The nanobody covered a patch of Bordetella pertussis thymidylate kinase made up of the end of a helix, a nearby loop rich in proline and aspartate, and the enzyme's N-terminal segment. All structures and outcomes here came from a predictive model rather than measurement, and real binding may differ. Residues were numbered sequentially along each chain, not by an antibody scheme.

Target sequence: MTPRGRFITLEGVDGAGKSTHTAWMVQALRDLGLTVLATREPGGTPVGEKLRELLLSEPMALETETLLMFAARCEHVREVIAPALARGEWVVCDRFTDASYAYQGGGRQLGAARVAALEQWVHPDLQPDRTWLFDVPLDVARARLARSRQLDRFEREEDAFFERTRAAYHERARSSDGRIRIIDSSRPLEVVRAQLDSEVRELVAQAA

Starting nanobody: EVQLVESGGGLVQAGGSLRLSCVASGITIKNAFMAWYRQPPGNERDWVATILGSGTHYADSVKGRFTVSRDNAKNTLYLQMNSLEPEDTATYYCWDWLTNIWGQGTLVTVSS

Predicted starting complex, target first:
């Protein structure tokens, strides 16, 4: 019997070190014998990748931004994530609905209730089994983002936006009954990796 | 109590068709993430088809021949199986993601 897959999401404010650990996390799961689909949001489907381009570059109303995030998510869940999970594959998704609570709900101040309404419409049954939230103070995030790449419109936001976004992520974690695990990504790489390795092994053992 | 009950299996000649039903009770399946699996005699249970909202996906071995659908008013998931082949002989199960509950299965036998 093919057991169902597990839905894992990776979250954090821009500059929190999420990208440093994504490939390692996927490989750690594969090394434990799992078939892993790595994907991202917004994106992961042909229409989703086009929406990602618009969302990262074009100014737009907050409600429009939120609806486009959920449009991309709707396609992604139906065409990629759910079928993979049903086949017994594990999914590692770089951002999901917790990011909408954080960025649109908190950072852009849409409020959690509107995000929750869209979540209920788009994927009422489907929630991540585990979320790793990479967390750093604002000054650390800013220092990491100041390296040599072009910033997208979310990464160019004011300090207050980042603080509201981070606070919203922490509220999500507090109310998650242990689904969201906070990773202090300001610690040395080897310490963070040891924690992640331990938590990955625990999750895989619980899924067996 | 949550239950999924499959029906519609039976004996059919190769090239024939069957429609399987999975009636849900104790839950509402409207827009739910659900799937069909099958277990051939002496083999492991294999994924057949998935439905979530309007999205449907099929194993390569059944693509173009099988169609999954649902009737929200009857709280019922369907698997329409056309152009049946002896290799389709299996016990067919429905499954619900949210509850992780399986039906007891319905046997389909395709004779050559």
């Amino acid at each position: 019997m093919t057991p169902r897959g597990r839905f894992i999401t990776l979250e954090g404010v821009d500059g929190a070190g999420k990208s440093t650990h994504t490939a390692w996390m996927v490989q750690a799961l594969r090394d434990l014998g799992l078939t892993v689909l790595a994907t991202r949001e917004p994106g992961g489907t042909p229409v989703g990748e086009k929406l990602r381009e618009l969302l990262l570059s074009e100014p737009m109303a907050l409600e429009t931004e939120t609806l486009l995030m959920f449009a991309a998510r709707c396609e992604h869940v139906r065409e990629v994530i759910a079928p993979a999970l049903a086949r017994g594959e594990w999914v590692v998704c770089d951002r999901f609905t917790d990011a909408s609570y954080a960025y649109q709900g908190g950072g852009r101040q849409l409020g959690a209730a509107r995000v929750a309404a869209l979540e209920q419409w788009v994927h009422p049954d489907l929630q991540p089994d585990r979320t790793w939230l990479f967390d750093v103070p604002l000054d650390v995030a800013r220092a990491r983002l100041a390296r040599s790449r072009q910033l997208d419109r979310f990464e160019r936001e004011e300090d207050a936006f980042f603080e509201r976004t981070r606070a919203a992520y922490h509220e999500r974690a507090r109310s998650s009954d242990g689904r969201i695990r906070i990773i202090d990504s300001s610690r040395p790489l080897e310490v963070v990796r040891a924690q992640l390795d331990s938590e990955v092994r625990e999750l895989v053992a619980q899924a067996a | 109590e949550v239950q999924l009950v499959e029906s519609g299996g039976g004996l059919v000649q190769a090239g024939g068709s069957l429609r399987l039903s999975c009636v849900a009770s104790g839950i509402t399946i409207k827009n739910a993430f659900m799937a069909w699996y099958r277990q051939p005699p002496g083999n492991e249970r294999d994924w057949v088809a998935t439905i979530l909202g309007s999205g449907t996906h099929y194993a390569d071995s059944v693509k173009g021949r099988f169609t999954v659908s649902r009737d929200n008013a009857k709280n019922t998931l369907y698997l329409q199986m056309n152009s049946l082949e002896p290799e389709d002989t299996a016990t067919y199960y429905c499954w619900d993601w949210l509850t992780n509950i399986w039906g007891q299965g319905t046997l389909v036998t395709v004779s050559s």

In the starting model, the binder's Phe33, Thr50, Leu52 and His57 lay along the target's Val77–Arg87 stretch, with framework residues Tyr37 and Trp47 at its end. CDR3 reached the target's Arg4, Leu85, Asp125 and Leu126. Each candidate was made from the best design so far, called the template, and compared with it.

With Gly55→Phe + Asn100→Trp in place, predicted binding fell sharply. The binder's Gly55 in CDR2 had only grazed the target's Arg78 and Glu79, and its Asn100 in CDR3 had grazed Arg4. No reliable complex emerged with the aromatic replacements. Crowding was possible at either site, and the starting design remained the template.

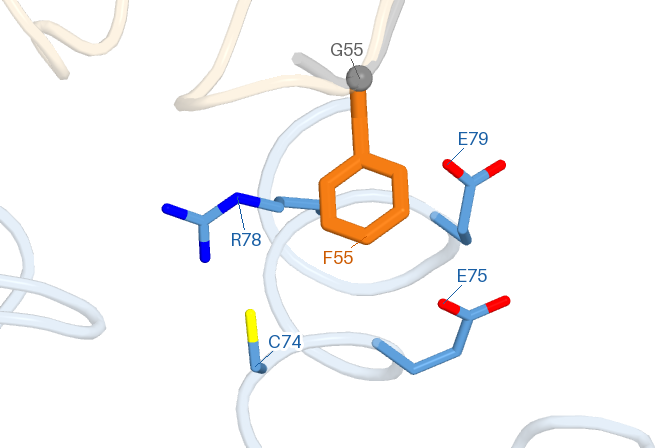
Gly55→Phe laid onto the earlier pose near target Glu75, Arg78 and Glu79, with the old residue gray, the new one orange and the target's residues blue. Throughout, dashed lines are the polar contacts of just the one model drawn; the discussion ignores those that don't recur across predictions.

Adding Phe33→Ile to the binder was expected to make binding much weaker. The CDR1 ring had rested against the target's Ala82, Leu85, Ala86 and Leu126, and the isoleucine version could not be placed with confidence. In this template, the smaller side chain may have left too much of that hydrophobic patch uncovered. The substitution was dropped.

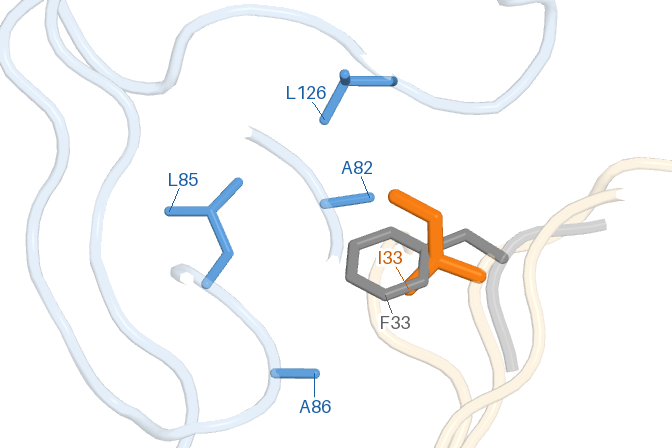
Phe33→Ile beside target Ala82, Leu85, Ala86 and Leu126.

Checked computationally, Ala32→Ser + Leu98→Ser looked like an upgrade. Binder position 32 in CDR1 skimmed the target's Asp125 before and after, position 98 in CDR3 stayed against that aspartate, and the binder's Thr50 gained contact with target Ala82. Small polar side chains may have suited the charged neighbor, but the contacts explained little and neither serine was tested alone. Both entered the template.

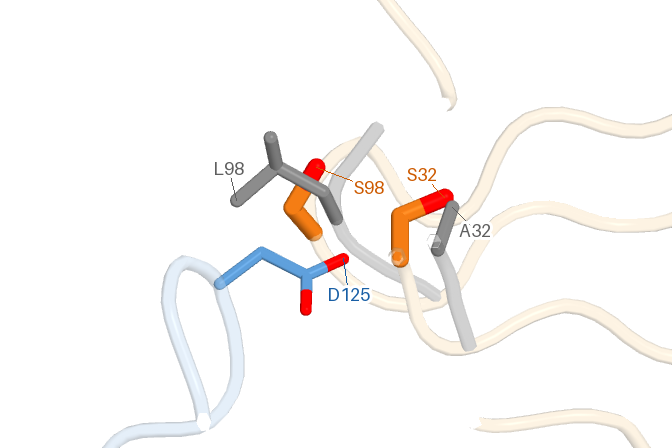
Leu98→Ser and Ala32→Ser around target Asp125.

The binder was next altered by Lys30→Arg + His57→Phe, and its modelled grip loosened greatly. Its Lys30 in CDR1 had made no steady target contact. Its His57 in CDR2 had hydrogen-bonded to the target's Glu79 and the backbone of Arg78, while leaning on Glu79 and Pro83. Phenylalanine's ring cannot make those bonds, a plausible reason that no dependable pose was found, although the arginine could not be cleared. Neither was kept.

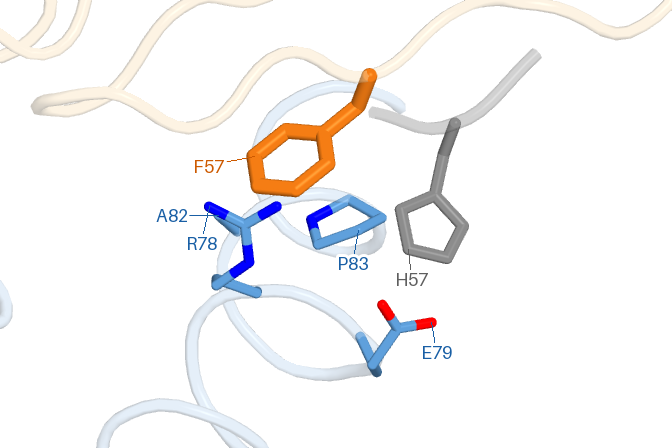
His57→Phe near target Arg78, Glu79, Ala82 and Pro83.

Leu52→Gly + Ser98→Lys in the binder greatly weakened predicted binding. Leu52 in CDR2 had nestled against the target's Val77, Arg78 and Ala82, and glycine left no side chain to fill that space. Lysine might have paired with the target's Asp125, which Ser98 had touched, but the model gave no trustworthy complex in which to look. The template stood.

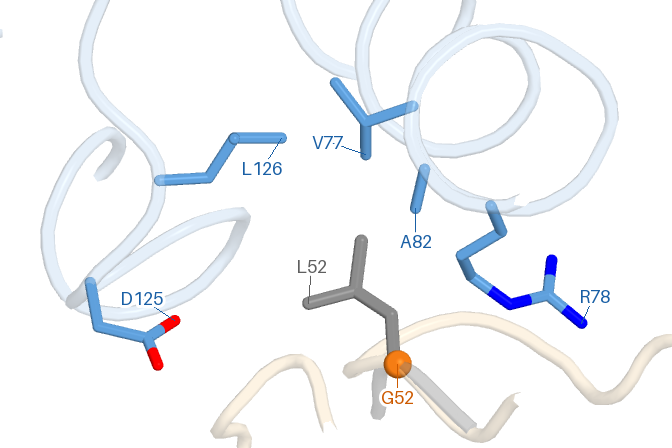
Leu52→Gly laid onto the earlier pose, with target Val77, Arg78, Ala82 and Leu126.

Against the template, the Ser32→Asn + Leu52→Phe candidate ranked higher for predicted binding. The binder's Phe52 kept leucine's contacts with target Val77, Arg78 and Ala82 and extended to His123 and Leu126, while its Asn32 settled against Asp125. Elsewhere, binder Tyr37 picked up target Pro3, binder Thr50 lost Ala82, and binder Ser98 eased away from Asp125. The larger ring seemed to bridge helix and loop, though its share could not be separated from the asparagine's. Both were carried forward.

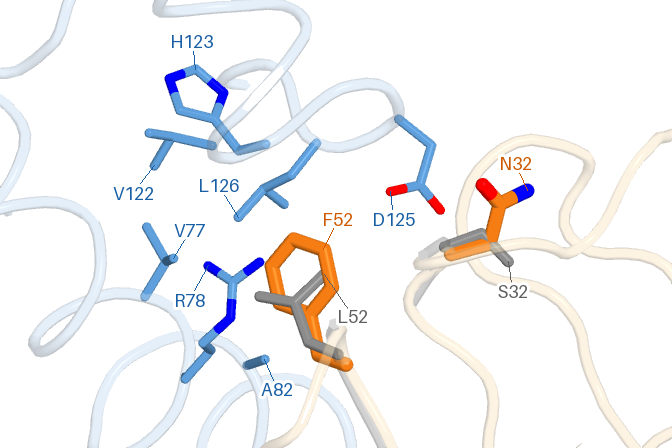
Leu52→Phe and Ser32→Asn among target Val77, Arg78, Ala82, His123, Asp125 and Leu126.

With Gly53→Arg + Ser98→Glu in place, computed binding dropped steeply. The binder's Gly53 in CDR2 had brushed the target's Arg78, and its Ser98 had brushed Asp125. Each substitution brought a charge near one of the same sign, so repulsion may have contributed, as may the loss of a flexible glycine. The binding position became uncertain, and the pair was discarded.

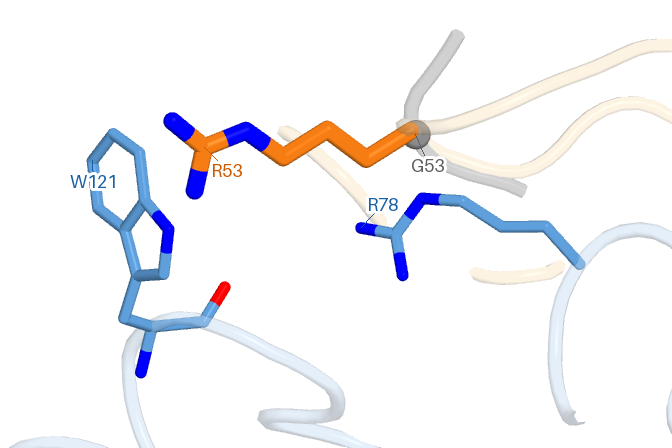
Gly53→Arg laid onto the earlier pose beside target Arg78 and Trp121.

Adding Ser98→Leu was expected to make binding about the same. The restored leucine sat against the target's Asp125, where serine had made only glancing contact. Closer contact between a hydrocarbon side chain and an acidic residue apparently offered little, and the template retained serine.

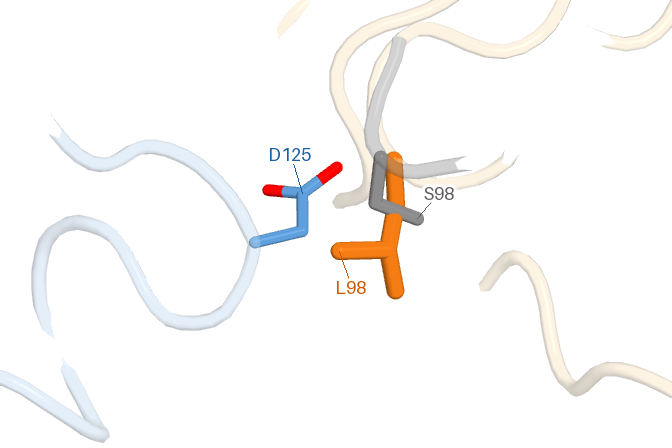
Ser98→Leu next to target Asp125.

In silico, Thr50→Ala + Gly53→Ser looked like a large downgrade. Alanine in CDR2 hardly reached the target's Ala86, which threonine had covered. The binder's Ser53 moved from the fringe of target Arg78 to lie against Pro124, hydrogen-bonding to Asp125 through both backbone and side chain. Binder Ser54 and Trp97 gained backbone hydrogen bonds to target Arg78 and Arg4, respectively, and binder Asn100 also met Arg4. However, the binder's Asn32, Tyr37 and Phe52 lost the target's Asp125, Pro3 and Val77, respectively. The new bonds may have come at the cost of a well-seated interface, and neither substitution was kept.

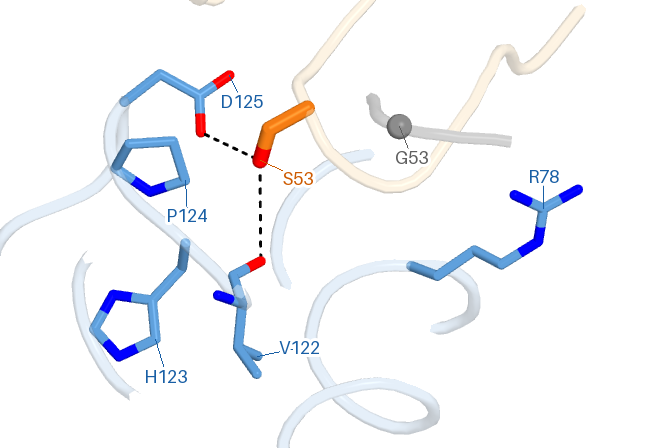
Gly53→Ser near target Arg78, Pro124 and Asp125.

The binder was then changed by Phe52→Leu + His57→Phe, which loosened its predicted hold severely and left no credible pose. Phe52 had spanned the target's Val77, Arg78, Ala82, His123 and Leu126, and His57 had hydrogen-bonded to Glu79 and touched Pro83. Leucine had supported a complex in earlier templates, so suspicion fell more on the missing histidine, without proof. The template was unchanged.

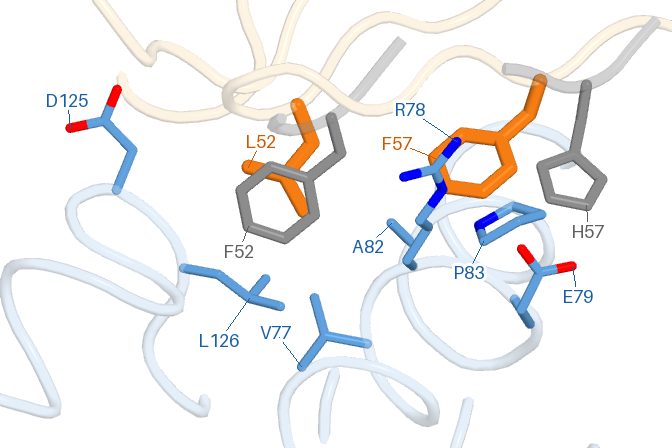
Phe52→Leu and His57→Phe facing target Val77, Arg78, Glu79, Ala82, Pro83 and Leu126.

Asn31→Phe + Phe33→Gly in CDR1 weakened modelled binding by a wide margin. The binder's Asn31 had been at the edge of the target's Asp125. Its Phe33 had covered Ala82, Leu85, Ala86 and Leu126, with a backbone hydrogen bond to Asp125. Glycine presumably left a hollow over that patch, while the new ring offered the aspartate no hydrogen bond. The candidate found no dependable placement and was set aside.

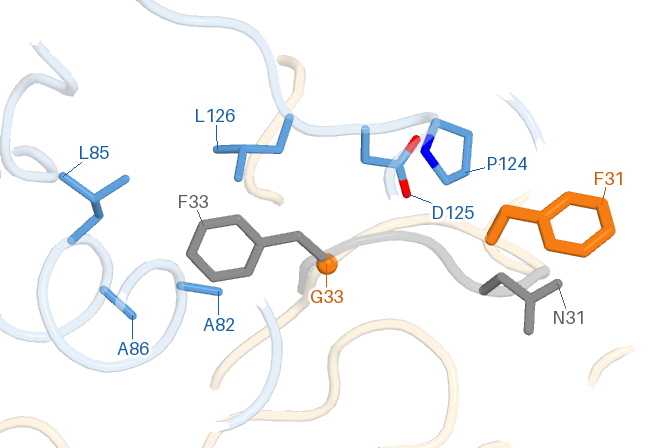
Phe33→Gly and Asn31→Phe by target Ala82, Leu85, Ala86, Asp125 and Leu126.

Compared with the template, Gly53→Asn + Gly55→His ranked far lower for computed binding. Both binder glycines had lightly touched the target's Arg78, and Gly55 also Glu79. Such slight contacts did not explain why the pose became unreliable. The CDR2 turn may have needed glycine's small size or backbone freedom, and both glycines stayed.

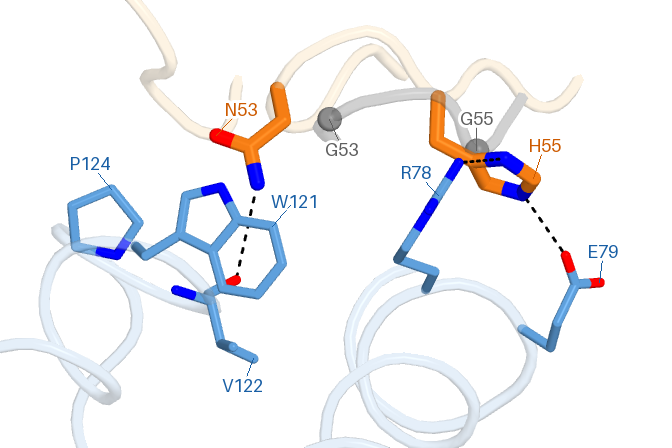
Gly55→His and Gly53→Asn near target Arg78, Glu79, Val122 and Pro124.

With Gly53→Ser + Ser98→Val in place, predicted binding fell heavily. The original binder residues had only skirted the target's Arg78 and Asp125, respectively, and the candidate yielded no convincing complex. Position 98 had accepted both serine and leucine, whereas every candidate lacking Gly53 had fared poorly. That pointed toward the glycine, although it was never replaced alone. The pair was dropped.

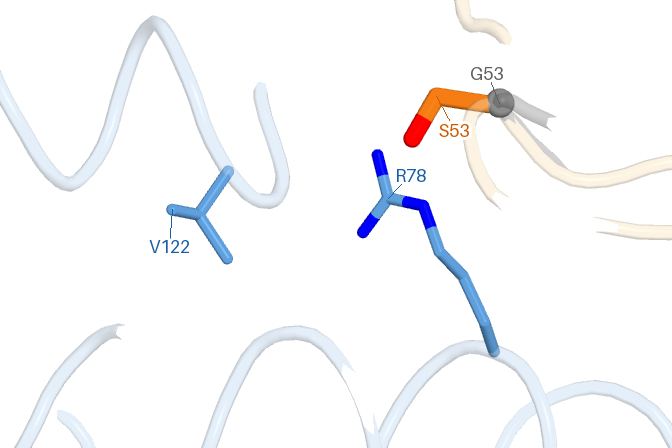
Gly53→Ser laid onto the earlier pose, with target Arg78 and Val122.

Adding Phe33→Tyr + Phe52→Tyr was expected to make binding far weaker. The two binder rings had shared the target's Ala82 and Leu126, with Phe33 also covering Leu85 and Ala86, and Phe52 reaching Val77, Arg78 and His123. The added hydroxyls may have lacked room or polar partners on this largely hydrophobic surface. The model could not settle on a pose, and the template stood.

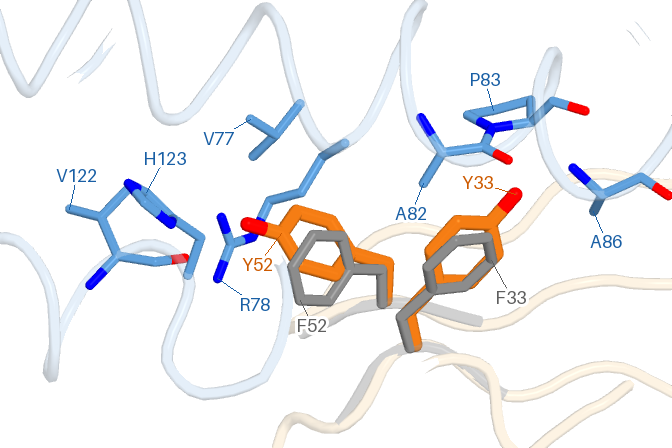
Phe33→Tyr and Phe52→Tyr laid onto the earlier pose against target Val77, Arg78, Ala82, Ala86 and His123.

Checked by computation on the current template, Phe33→Ile looked like an upgrade. Isoleucine kept the target's Ala82, Leu85 and Ala86 but gave up Leu126 and the backbone hydrogen bond to Asp125. The binder's Asn31 now lay against target Pro124 and Asp125 and hydrogen-bonded to the latter. Binder Asn32, Tyr37 and Trp47 lost target Asp125, Pro3 and Ala86, respectively.

The same substitution had done far worse in the starting design, which differed at positions 32, 52 and 98. One reading was that the binder's Phe52 now covered target Leu126, making a ring at position 33 dispensable. Ile33 joined the template.

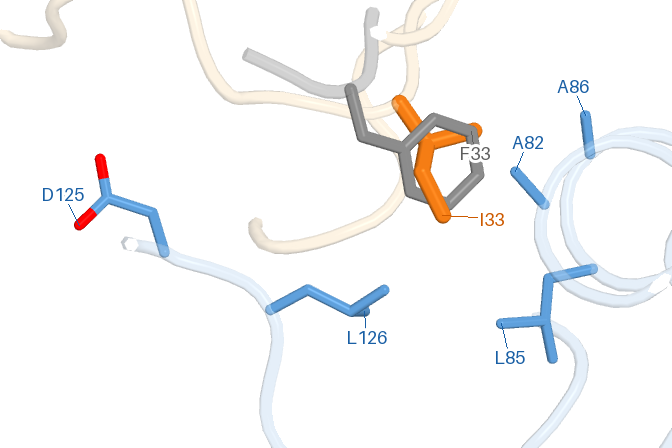
Phe33→Ile with target Ala82, Leu85, Ala86, Asp125 and Leu126.

The binder was altered by His57→Phe + Trp97→Leu, and its predicted grip slackened drastically. Its Trp97 in CDR3 had lain among the target's Arg4, Phe7, Leu85, Leu126 and Asp129, hydrogen-bonding through its backbone to Arg4 and through its side chain to the backbone of Gly5. Leucine lacks both the indole's breadth and its hydrogen-bond donor, and phenylalanine could not reproduce His57's bond to target Glu79. Either loss might have explained the absence of a reliable pose. Neither substitution was kept.

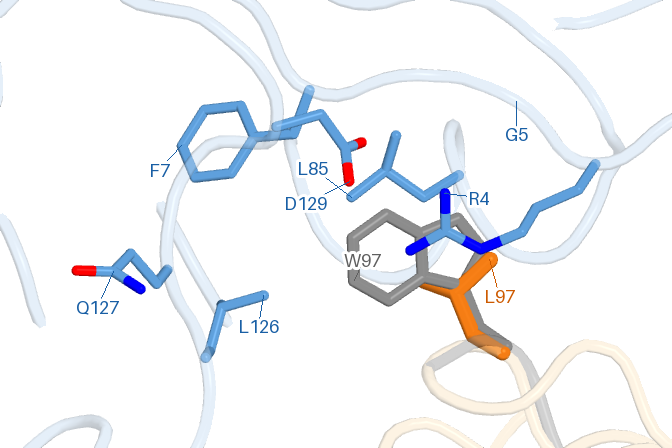
Trp97→Leu laid onto the earlier pose among target Arg4, Gly5, Phe7, Leu85, Leu126 and Asp129.

The best design overall carried Ala32→Asn + Phe33→Ile + Leu52→Phe + Leu98→Ser. It ranked far above the start for predicted binding, with a confidently modelled interface.

Final nanobody: EVQLVESGGGLVQAGGSLRLSCVASGITIKNNIMAWYRQPPGNERDWVATIFGSGTHYADSVKGRFTVSRDNAKNTLYLQMNSLEPEDTATYYCWDWSTNIWGQGTLVTVSS

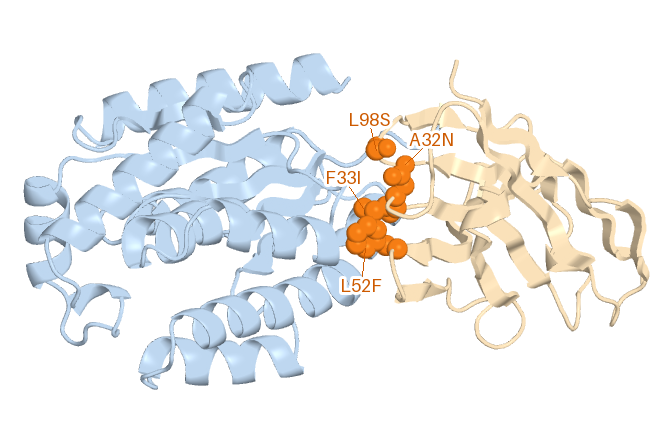
The whole final complex, with the target pale blue, the binder pale orange and the side chains differing from the start as orange spheres.

The predictions favored a hydrophobic center: phenylalanine at binder position 52, reaching from the target's Val77 and Ala82 to His123 and Leu126, and isoleucine at 33 over Ala82, Leu85 and Ala86. Isoleucine was favored only in the background containing Asn32, Phe52 and Ser98. The binder's Trp97 supplied broad contact and hydrogen bonds toward the target's N-terminus, alongside Trp95. Around this center, the favored design placed polar binder groups against matching partners: His57 with target Glu79, Asn31 with Asp125, and Tyr37 with the backbone of Ala86. Binder position 98 accepted serine or leucine about equally where they were directly compared.

The predictions argued against replacing the binder's Gly53, Gly55 or His57, shrinking Thr50 or Trp97, putting glycine or tyrosine at 33 or 52, and placing like charges near the target's Arg78 and Asp125. All of those cautions came from paired substitutions, so they marked risks rather than established individual effects.